# Tuning a nanobody against a bacterial cation transporter

The target was a cation transporter from Alphaproteobacteria, or possibly one domain of it. Its site combined helices, strands and a loop, mixing hydrophobic and charged side chains.

Target sequence: MPAIDTDLVMKLRPHLRISRHKQGRVRLRYKMAAISVLRQAQKAPDNQVFDTIAGVKKVEVSPLTFTLTVHYDPAVIRPEWWETLLAGSDSDARAVLERFQAA

Starting nanobody: QVQLQESGGGLVQAGGSLRLSCAASGRTSFINAMGWFRQAPGKEREFVAAINILLGNTYDADSVKGRFAISRDNAKNTVYLQMNSLKPEDTAVYYCAASNRLSLGVRESYFDYWGQGTQVTVSS

Modelled complex:
Amino acid sequence: MPAIDTDLVMKLRPHLRISRHKQGRVRLRYKMAAISVLRQAQKAPDNQVFDTIAGVKKVEVSPLTFTLTVHYDPAVIRPEWWETLLAGSDSDARAVLERFQAA
Amino acid sequence: QVQLQESGGGLVQAGGSLRLSCAASGRTSFINAMGWFRQAPGKEREFVAAINILLGNTYDADSVKGRFAISRDNAKNTVYLQMNSLKPEDTAVYYCAASNRLSLGVRESYFDYWGQGTQVTVSS
């Protein structure tokens, strides 16, 4: 059972913003600080990150436009959870992360 | 669909060097990490090195640390494995692998795409 690194996600969320969202496909614009956070997380192999969450299928990176597109299964991840996770309060974001881990 | 093509394998004497290349083609926007595995006869395939395409972080297996270096071509979806101070125990088929995961993992299950492999033979 993959475990979500809650602290990592909370560190990332201030540097990510939803730029476009269709059911099953959410596009995020990222700031360079997000790169720094992810690089620290990758110092050890097999660190769990955002894209190992149940329901996330793949992540497409477009560096020229500073965007990440997350492809997900809307039957597993409710689409409205993305807005709460990235733009909600810290407590609401943590509550959504618990929903992502409910198996 | 992603295709991976390895090149640069061959025969080399112990103490020598070799550079492997892996070119990715197809839907490369889904490649977030690339790496190398190897399989010697009668052994399980083992992790060698990996690089995160966006972040640039690398990780090398302990057995090759200090001797092998993974790198990438910034302009192309090509990664290289520079192998120095080669030993007979480095003899194996080397496989290029790619992952659509943002995480940098060392397990075979982290990698979604695989090349055909290229033989490296290190003579004593």

All structures and binding changes here were computed by a model that scored predicted interfaces, and none was measured. Numbering is sequential along each chain, with no antibody scheme.

In the starting model, the binder's CDR1 lay against the target's strands, with Ser29 and Phe30 on target Glu60. CDR2 placed Leu54 and Leu55 against target Ile35 on a helix, while CDR3 reached target Asp46, Gln48, Asp51 and Lys58.

## CDR2 and CDR3 across the site

The first mutant changed binder Arg101 to Trp and was predicted to be strongly deleterious. This CDR3 arginine had only grazed target Asp51 and Thr52, and the mutant could not be placed reliably. Such light contacts did not explain so large a loss.

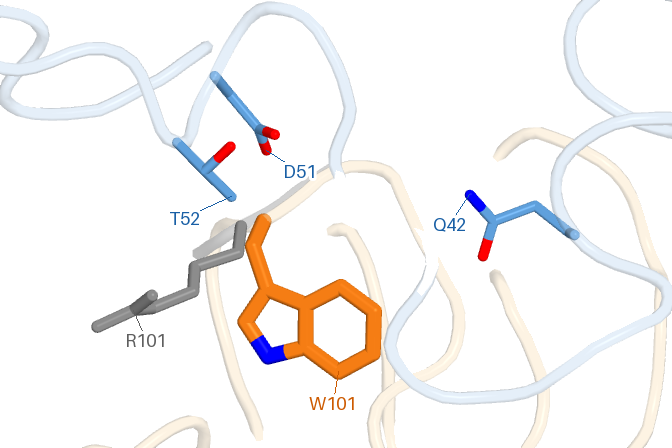
Arg101 to Trp on the earlier pose near target Gln42, Asp51 and Thr52, with the old side chain gray, the new one orange and target residues blue. The close-ups each come from a single predicted structure, whose polar contacts are dashed; the text goes by what most predictions agree on, which may be fewer bonds.

Changing Asn57 to Arg and Ser103 to Thr also gave a large predicted loss. In CDR2, Asn57 had hydrogen-bonded to the backbone of target Arg39 and rested on Gln42; in CDR3, Ser103 had skimmed the region around target Gln48. Either larger side chain may have fitted poorly, but no dependable complex emerged.

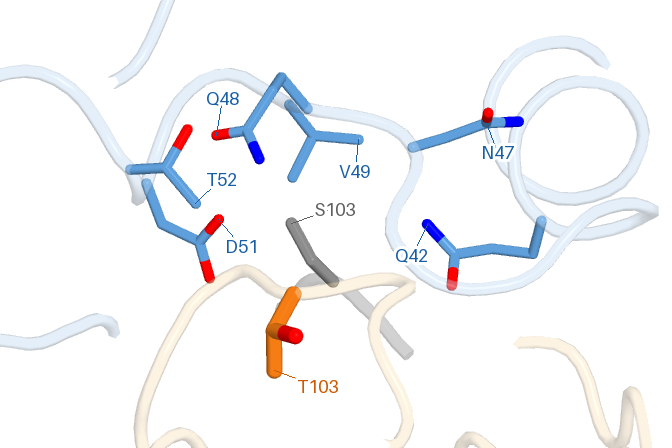
Ser103 to Thr on the earlier pose, near target Asn47, Gln48 and Asp51.

A mutant combining Leu55 to Phe, Tyr59 to Arg and Asn100 to Val was expected to be a much weaker binder. Leu55 had nestled against target Ile35, Leu38 and Arg39, Tyr59 against target Pro45, and Asn100 against target Lys58. With helix, loop and strand contacts altered together and the new pose uncertain, no single change could be blamed.

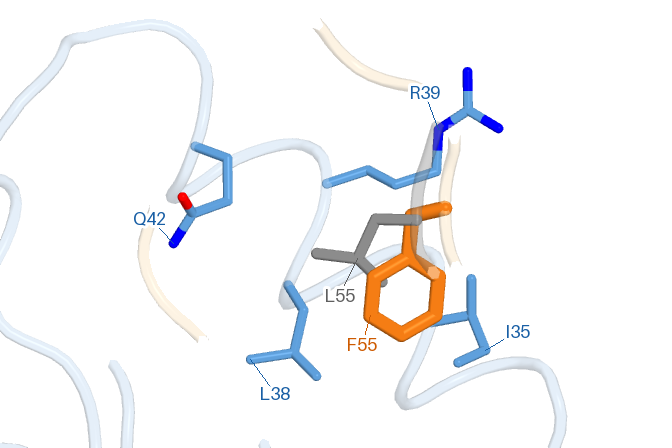
Leu55 to Phe on the earlier pose, beside target Ile35, Leu38 and Arg39.

Asn100 to Ser with Val106 to Leu was inferior by the score. Shortening one side chain may have loosened contact with target Lys58, and lengthening the other may have crowded target Pro45, though the mutant's placement was unresolved.

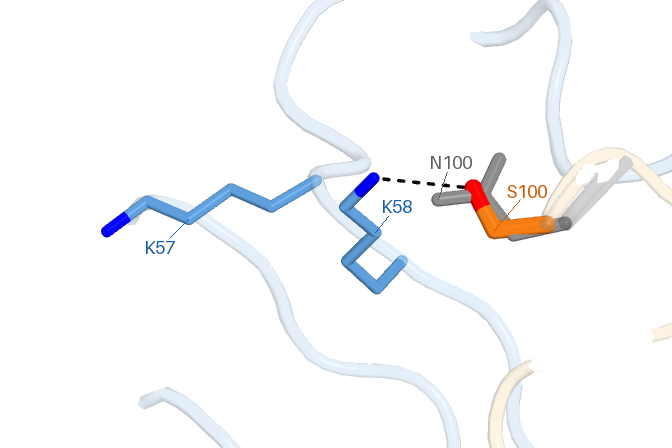
Asn100 to Ser beside target Lys57 and Lys58.

Together, Leu54 to Thr, Leu102 to Phe and Arg107 to His were predicted to weaken binding greatly. Leu54 had covered target Ile35, Val61 and Pro63, a nonpolar patch that a small, polar threonine would probably suit less well. Leu102 had made a backbone hydrogen bond to target Asp51, and Arg107 had brushed target Asp46. The new contacts could not be established.

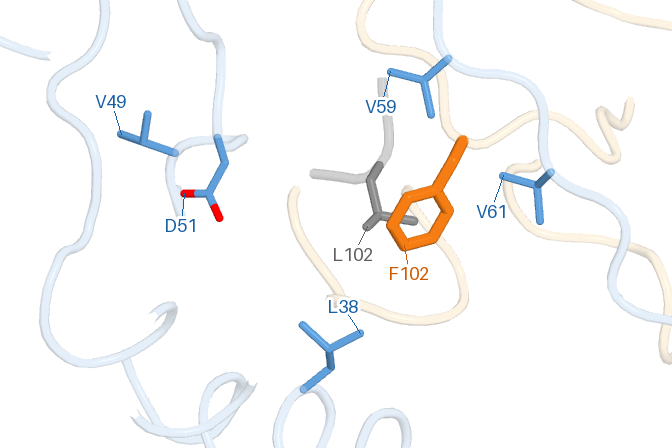
Leu102 to Phe among target Leu38, Asp51, Val59 and Val61.

## Around the target's Pro45 loop

Ser29 to Gly, Gly105 to Arg and Tyr110 to Leu were predicted to be neutral as a set. Hydrogen bonds from Ser29 to target Glu60 and from Tyr110 to target Gln48 disappeared, and Arg105 hardly reached the loop. The binder shifted, however, bringing Phe30 onto target Ser62 and Asn32 onto target Val61, which may have compensated. The starting nanobody remained the best design so far.

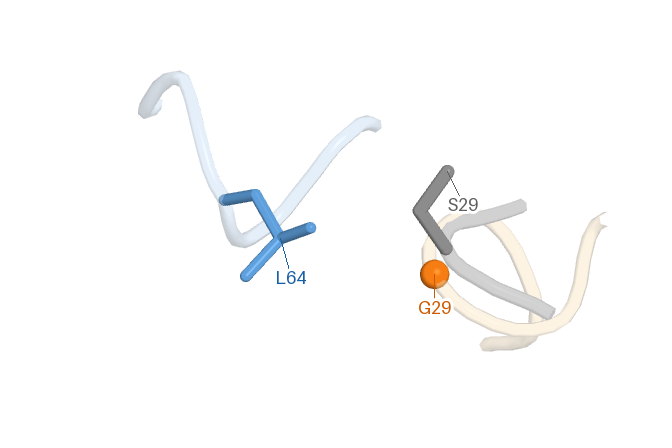
Ser29 to Gly near target Leu64, with the old binder laid onto the new pose.

Leu104 to Gln, Val106 to Thr and Tyr110 to Arg produced a predicted gain, and all three were carried forward. Position 104 lost its backbone hydrogen bonds to target Gln42 and Asp46, position 110 lost its bond to target Gln48, and Thr106 stayed against target Pro45 much as the similarly shaped valine had.

The benefit may have been indirect: Tyr59 gained a hydrogen bond to the backbone of target Gln42, and the backbone of Asn100 paired with that of target Val59.

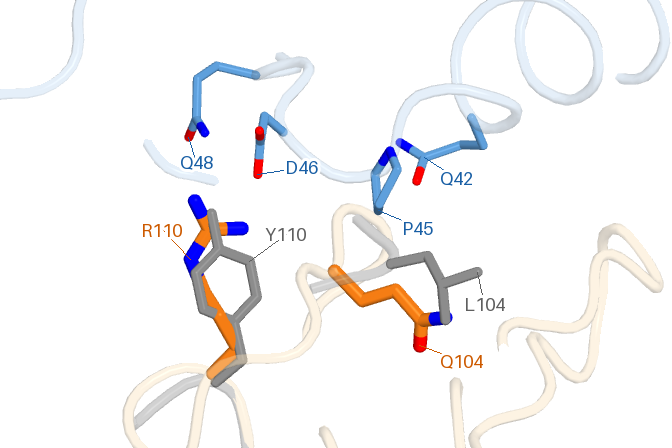
Leu104 to Gln and Tyr110 to Arg near target Gln42, Pro45, Asp46 and Gln48.

## CDR2 against the Arg39 helix

On this new background, Leu55 to Gly alone was predicted to be highly deleterious. The leucine had lain against target Ile35, Leu38 and Gln42 while its backbone bonded to target Arg39. Glycine removed that hydrophobic bulk and probably made the loop floppier, and the model found no convincing binding mode.

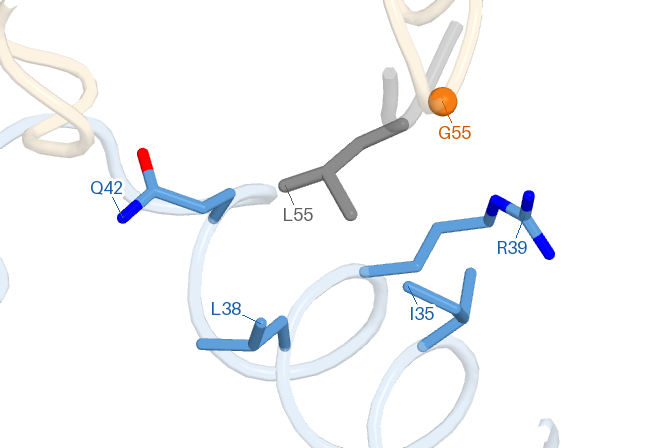
Leu55 to Gly on the earlier pose, facing target Ile35, Leu38, Arg39 and Gln42.

Next door, Gly56 to Glu was predicted to be highly beneficial and joined the best design so far. The glycine had made no lasting contact, whereas the glutamate lay along target Arg39 and formed a salt bridge with it. Its length and negative charge plausibly suited that long, positive side chain.

The pose also moved. Ser29 left target Glu60 and Phe30 left target Lys58, while Asn32 settled on target Val61. Backbone hydrogen bonds formed from Leu54 to target Arg39 and from Asn100 to target Val61, so the salt bridge may have been only part of the benefit.

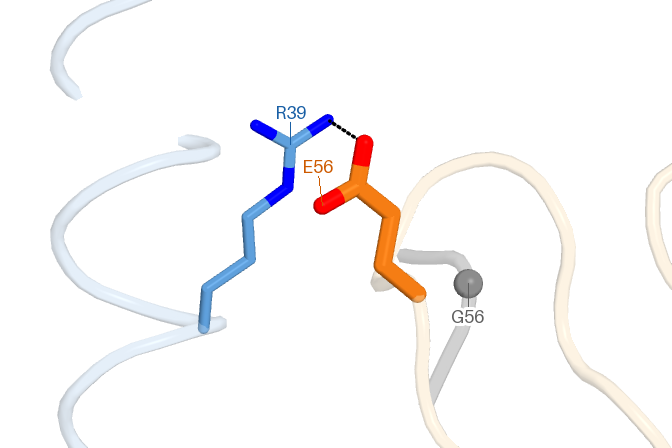
Gly56 to Glu beside target Arg39.

## CDR3 between Asp51 and the strands

Ala33 to Pro, paired with the reversion Arg110 to Tyr, was far inferior by the score. By this stage Arg110 had a salt bridge with target Asp51, which tyrosine could not replace. Ala33 had no stable target contact, but proline may have distorted the end of CDR1. Without a trustworthy pose, either explanation remained possible.

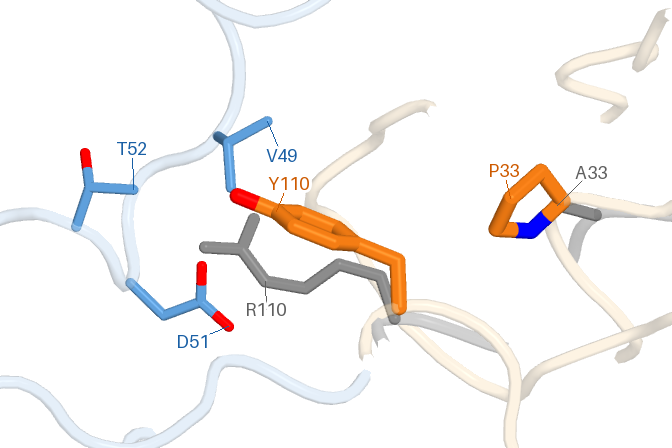
Arg110 to Tyr and Ala33 to Pro on the earlier pose, with target Val49, Asp51 and Thr52.

A large predicted loss followed Arg101 to Phe with Arg107 to Gly. Arg101 had pressed against the like-charged target Lys58, and Arg107 had scarcely met target Asp46. Removing a repulsion might have helped, so these contacts offered no clear explanation, and the mutant's own were uncertain.

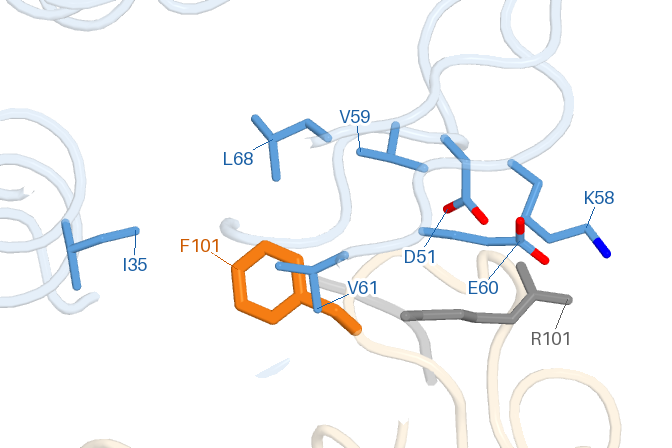
Arg101 to Phe on the earlier pose, near target Asp51, Lys58, Val59 and Glu60.

The single change Asn100 to Ile was predicted to weaken binding sharply. Asn100 had rested on target Glu60 and paired backbone to backbone with target Val61. A branched, nonpolar side chain may have fitted badly along this charged strand, though the model could not settle on an arrangement.

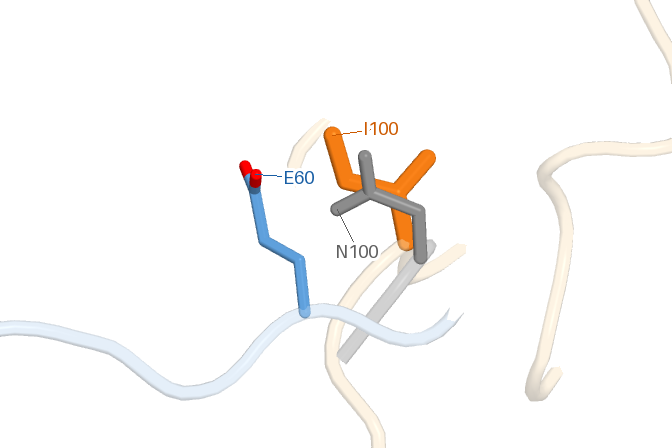
Asn100 to Ile on the earlier pose, next to target Glu60.

With Ser103 to Ala and Gly105 to Tyr, the nanobody was expected to be a far weaker binder. Ser103 had contacted target Gln48, and Gly105 had sat at the fringe of target Pro45 and Asp46. Losing the hydroxyl or replacing a flexible glycine could have upset CDR3; no reliable pose distinguished these possibilities.

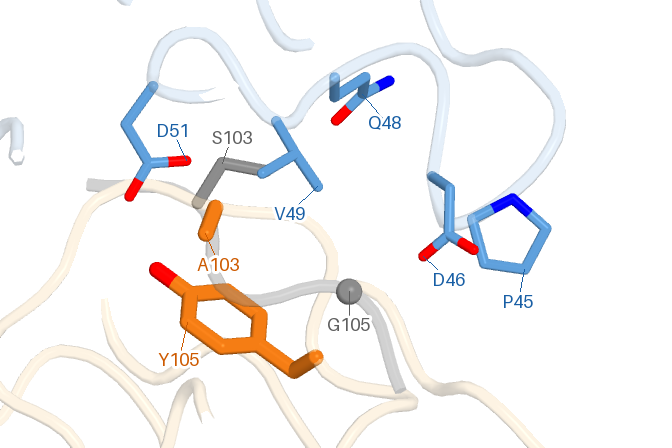
Ser103 to Ala and Gly105 to Tyr on the earlier pose, near target Pro45, Asp46 and Gln48.

## The Ile35 patch and the Lys58 strand

Leu54 to Glu with Arg110 to Ser brought a steep predicted loss and an ill-defined complex. Leu54 had touched the hydrophobic target Ile35, where a carboxylate would probably be costly to bury. Serine also could not maintain the salt bridge from position 110 to target Asp51.

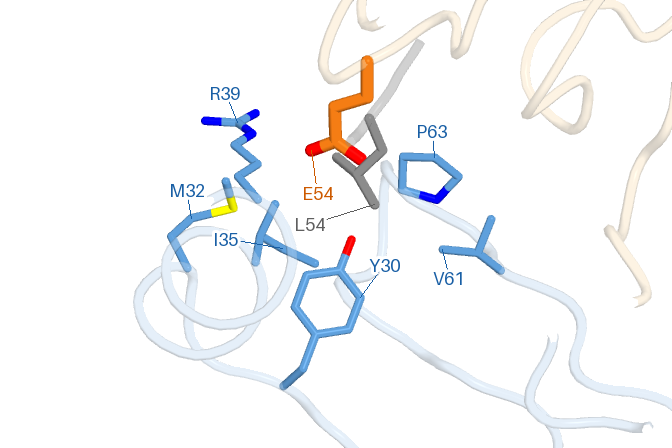
Leu54 to Glu on the earlier pose, among target Tyr30, Ile35, Arg39 and Val61.

Leu54 to Tyr plus Ser103 to Gly was likewise predicted to be very deleterious. Tyrosine may have been too bulky for the leucine's place on target Ile35, while glycine removed the side chain that had met target Gln48. The resulting structure was too uncertain to confirm either idea.

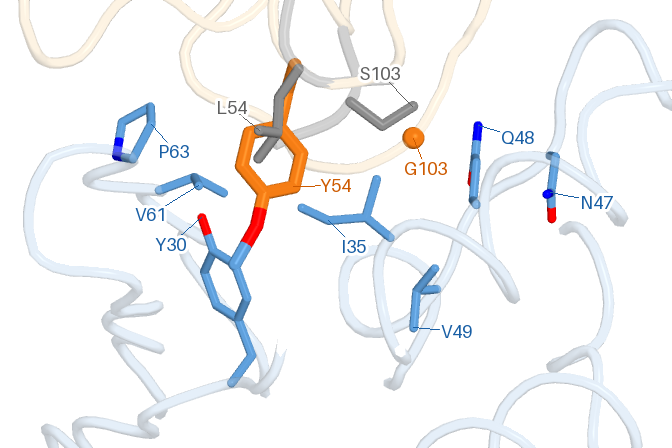
Leu54 to Tyr and Ser103 to Gly with target Tyr30, Ile35, Gln48 and Val61.

The combination of Ser29 to Asp, Arg101 to Trp and Ser103 to Arg was about level by the score and was not kept. Asp29 stayed on target Leu64, and Trp101 met target Lys58 without the charge repulsion. Arg103 formed a salt bridge with target Asp51 and bonded to the backbone of target Asn47, while binder Asp112 gained a salt bridge with target Lys58. However, Tyr59 and Thr106 both came off target Pro45, perhaps cancelling these additions.

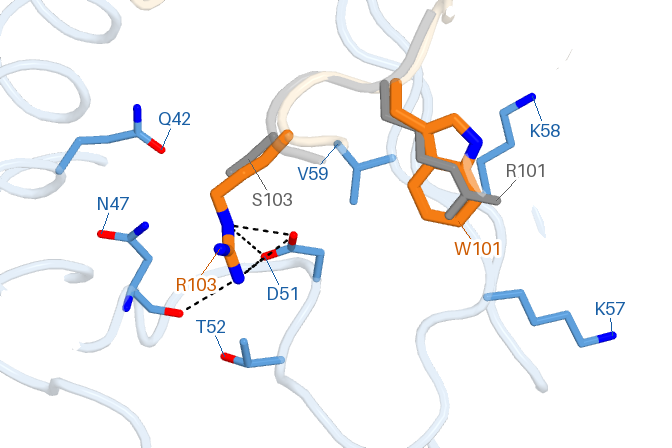
Arg101 to Trp and Ser103 to Arg near target Asn47, Asp51 and Lys58.

Predicted binding fell greatly with Asn57 to Ser, Asn100 to His and Arg107 to Lys. Asn57 and Arg107 had only glancing contacts with target Gln42 and Asp46, respectively. Asn100, seated against target Glu60 and Val61, seemed the likelier sensitive point, although this mutant neither isolated it nor gave a credible pose.

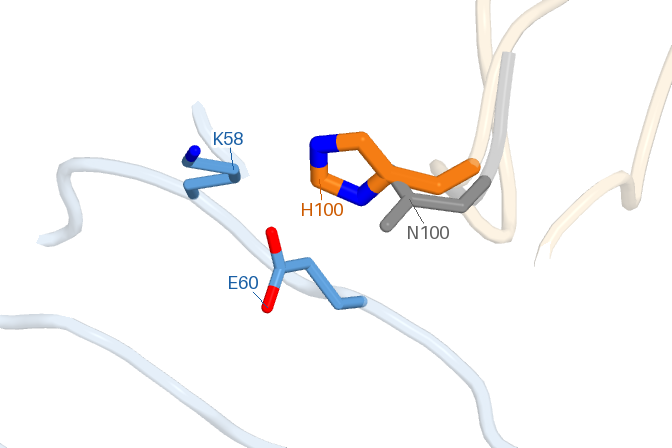
Asn100 to His on the earlier pose, near target Lys58 and Glu60.

Leu54 to Phe by itself was far inferior by the score. Where leucine had rested on target Ile35, the ring also reached target Tyr30, Val61 and Leu68. But the binder shifted, restoring early CDR1 contacts while Glu56 lost its packing against target Arg39, and Asn32 and Asn100 lost their packing and backbone bond with target Val61. The extra local contact apparently came at the expense of a better overall fit.

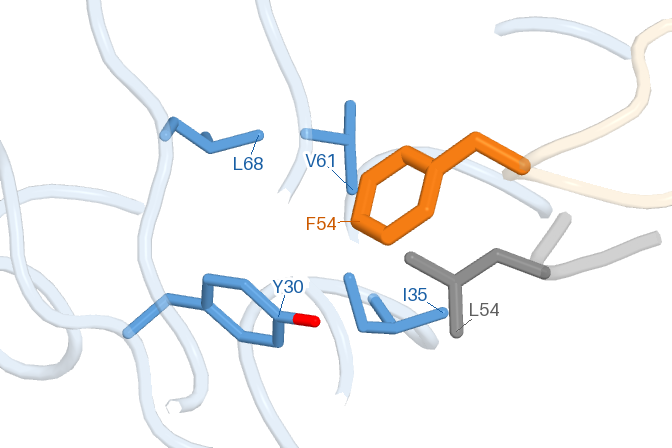
Leu54 to Phe among target Tyr30, Ile35, Val61 and Leu68.

Arg101 to Trp with Phe111 to Tyr was predicted to strengthen binding, and both changes were kept. In place of a positive charge beside target Lys58, the indole lay against target Lys57 and Lys58, whose long side chains can suit an aromatic face. Binder Asp112 again formed a salt bridge with target Lys58. Tyr111 had no persistent target contact, but an indirect contribution could not be excluded.

Context evidently mattered: the same tryptophan had caused a large predicted loss in the starting design, where position 101 lay near target Asp51 and Thr52.

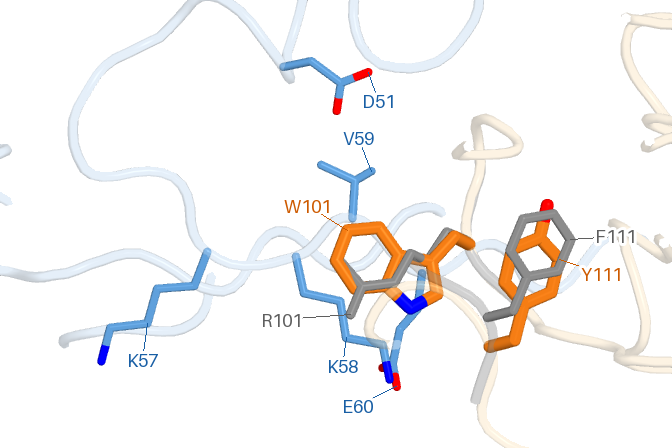
Arg101 to Trp and Phe111 to Tyr with target Lys57, Lys58 and Val59.

## The whole interface

That mutant was the best overall and was expected to be a much stronger binder than the start, with a confidently modelled interface. It carried Gly56 to Glu, Arg101 to Trp, Leu104 to Gln, Val106 to Thr, Tyr110 to Arg and Phe111 to Tyr.

Final nanobody: QVQLQESGGGLVQAGGSLRLSCAASGRTSFINAMGWFRQAPGKEREFVAAINILLENTYDADSVKGRFAISRDNAKNTVYLQMNSLKPEDTAVYYCAASNWLSQGTRESRYDYWGQGTQVTVSS

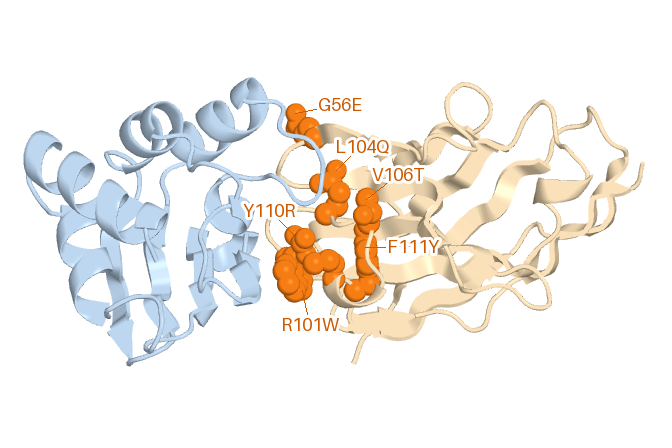
The final complex, with the target pale blue, the binder pale orange and side chains that differ from the start as orange spheres.

In CDR2, the predictions favored leucines at 54 and 55 against target Ile35 and Leu38, followed by an acidic residue at 56 for target Arg39. In CDR3, they favored a pose in which Asn100 and Leu102 paired with the backbone of target Val61 and Val59, with that leucine tucked against target Phe50, Val59 and Leu68.

Around this core, the preferred design matched charged target residues with suitable partners: Arg110 for target Asp51, Asp112 for target Lys58, polar Thr106 for target Asp46 and, with Tyr111 present, Trp101 across target Lys57 and Lys58.

The predictions disfavored aromatic bulk at 54, glycine at 55 and isoleucine at 100. Every other mutant that replaced Leu54, Leu55 or Asn100 also lost ground, though with additional changes present. They likewise argued against adding contacts at the cost of the existing fit on target Arg39 and Val61.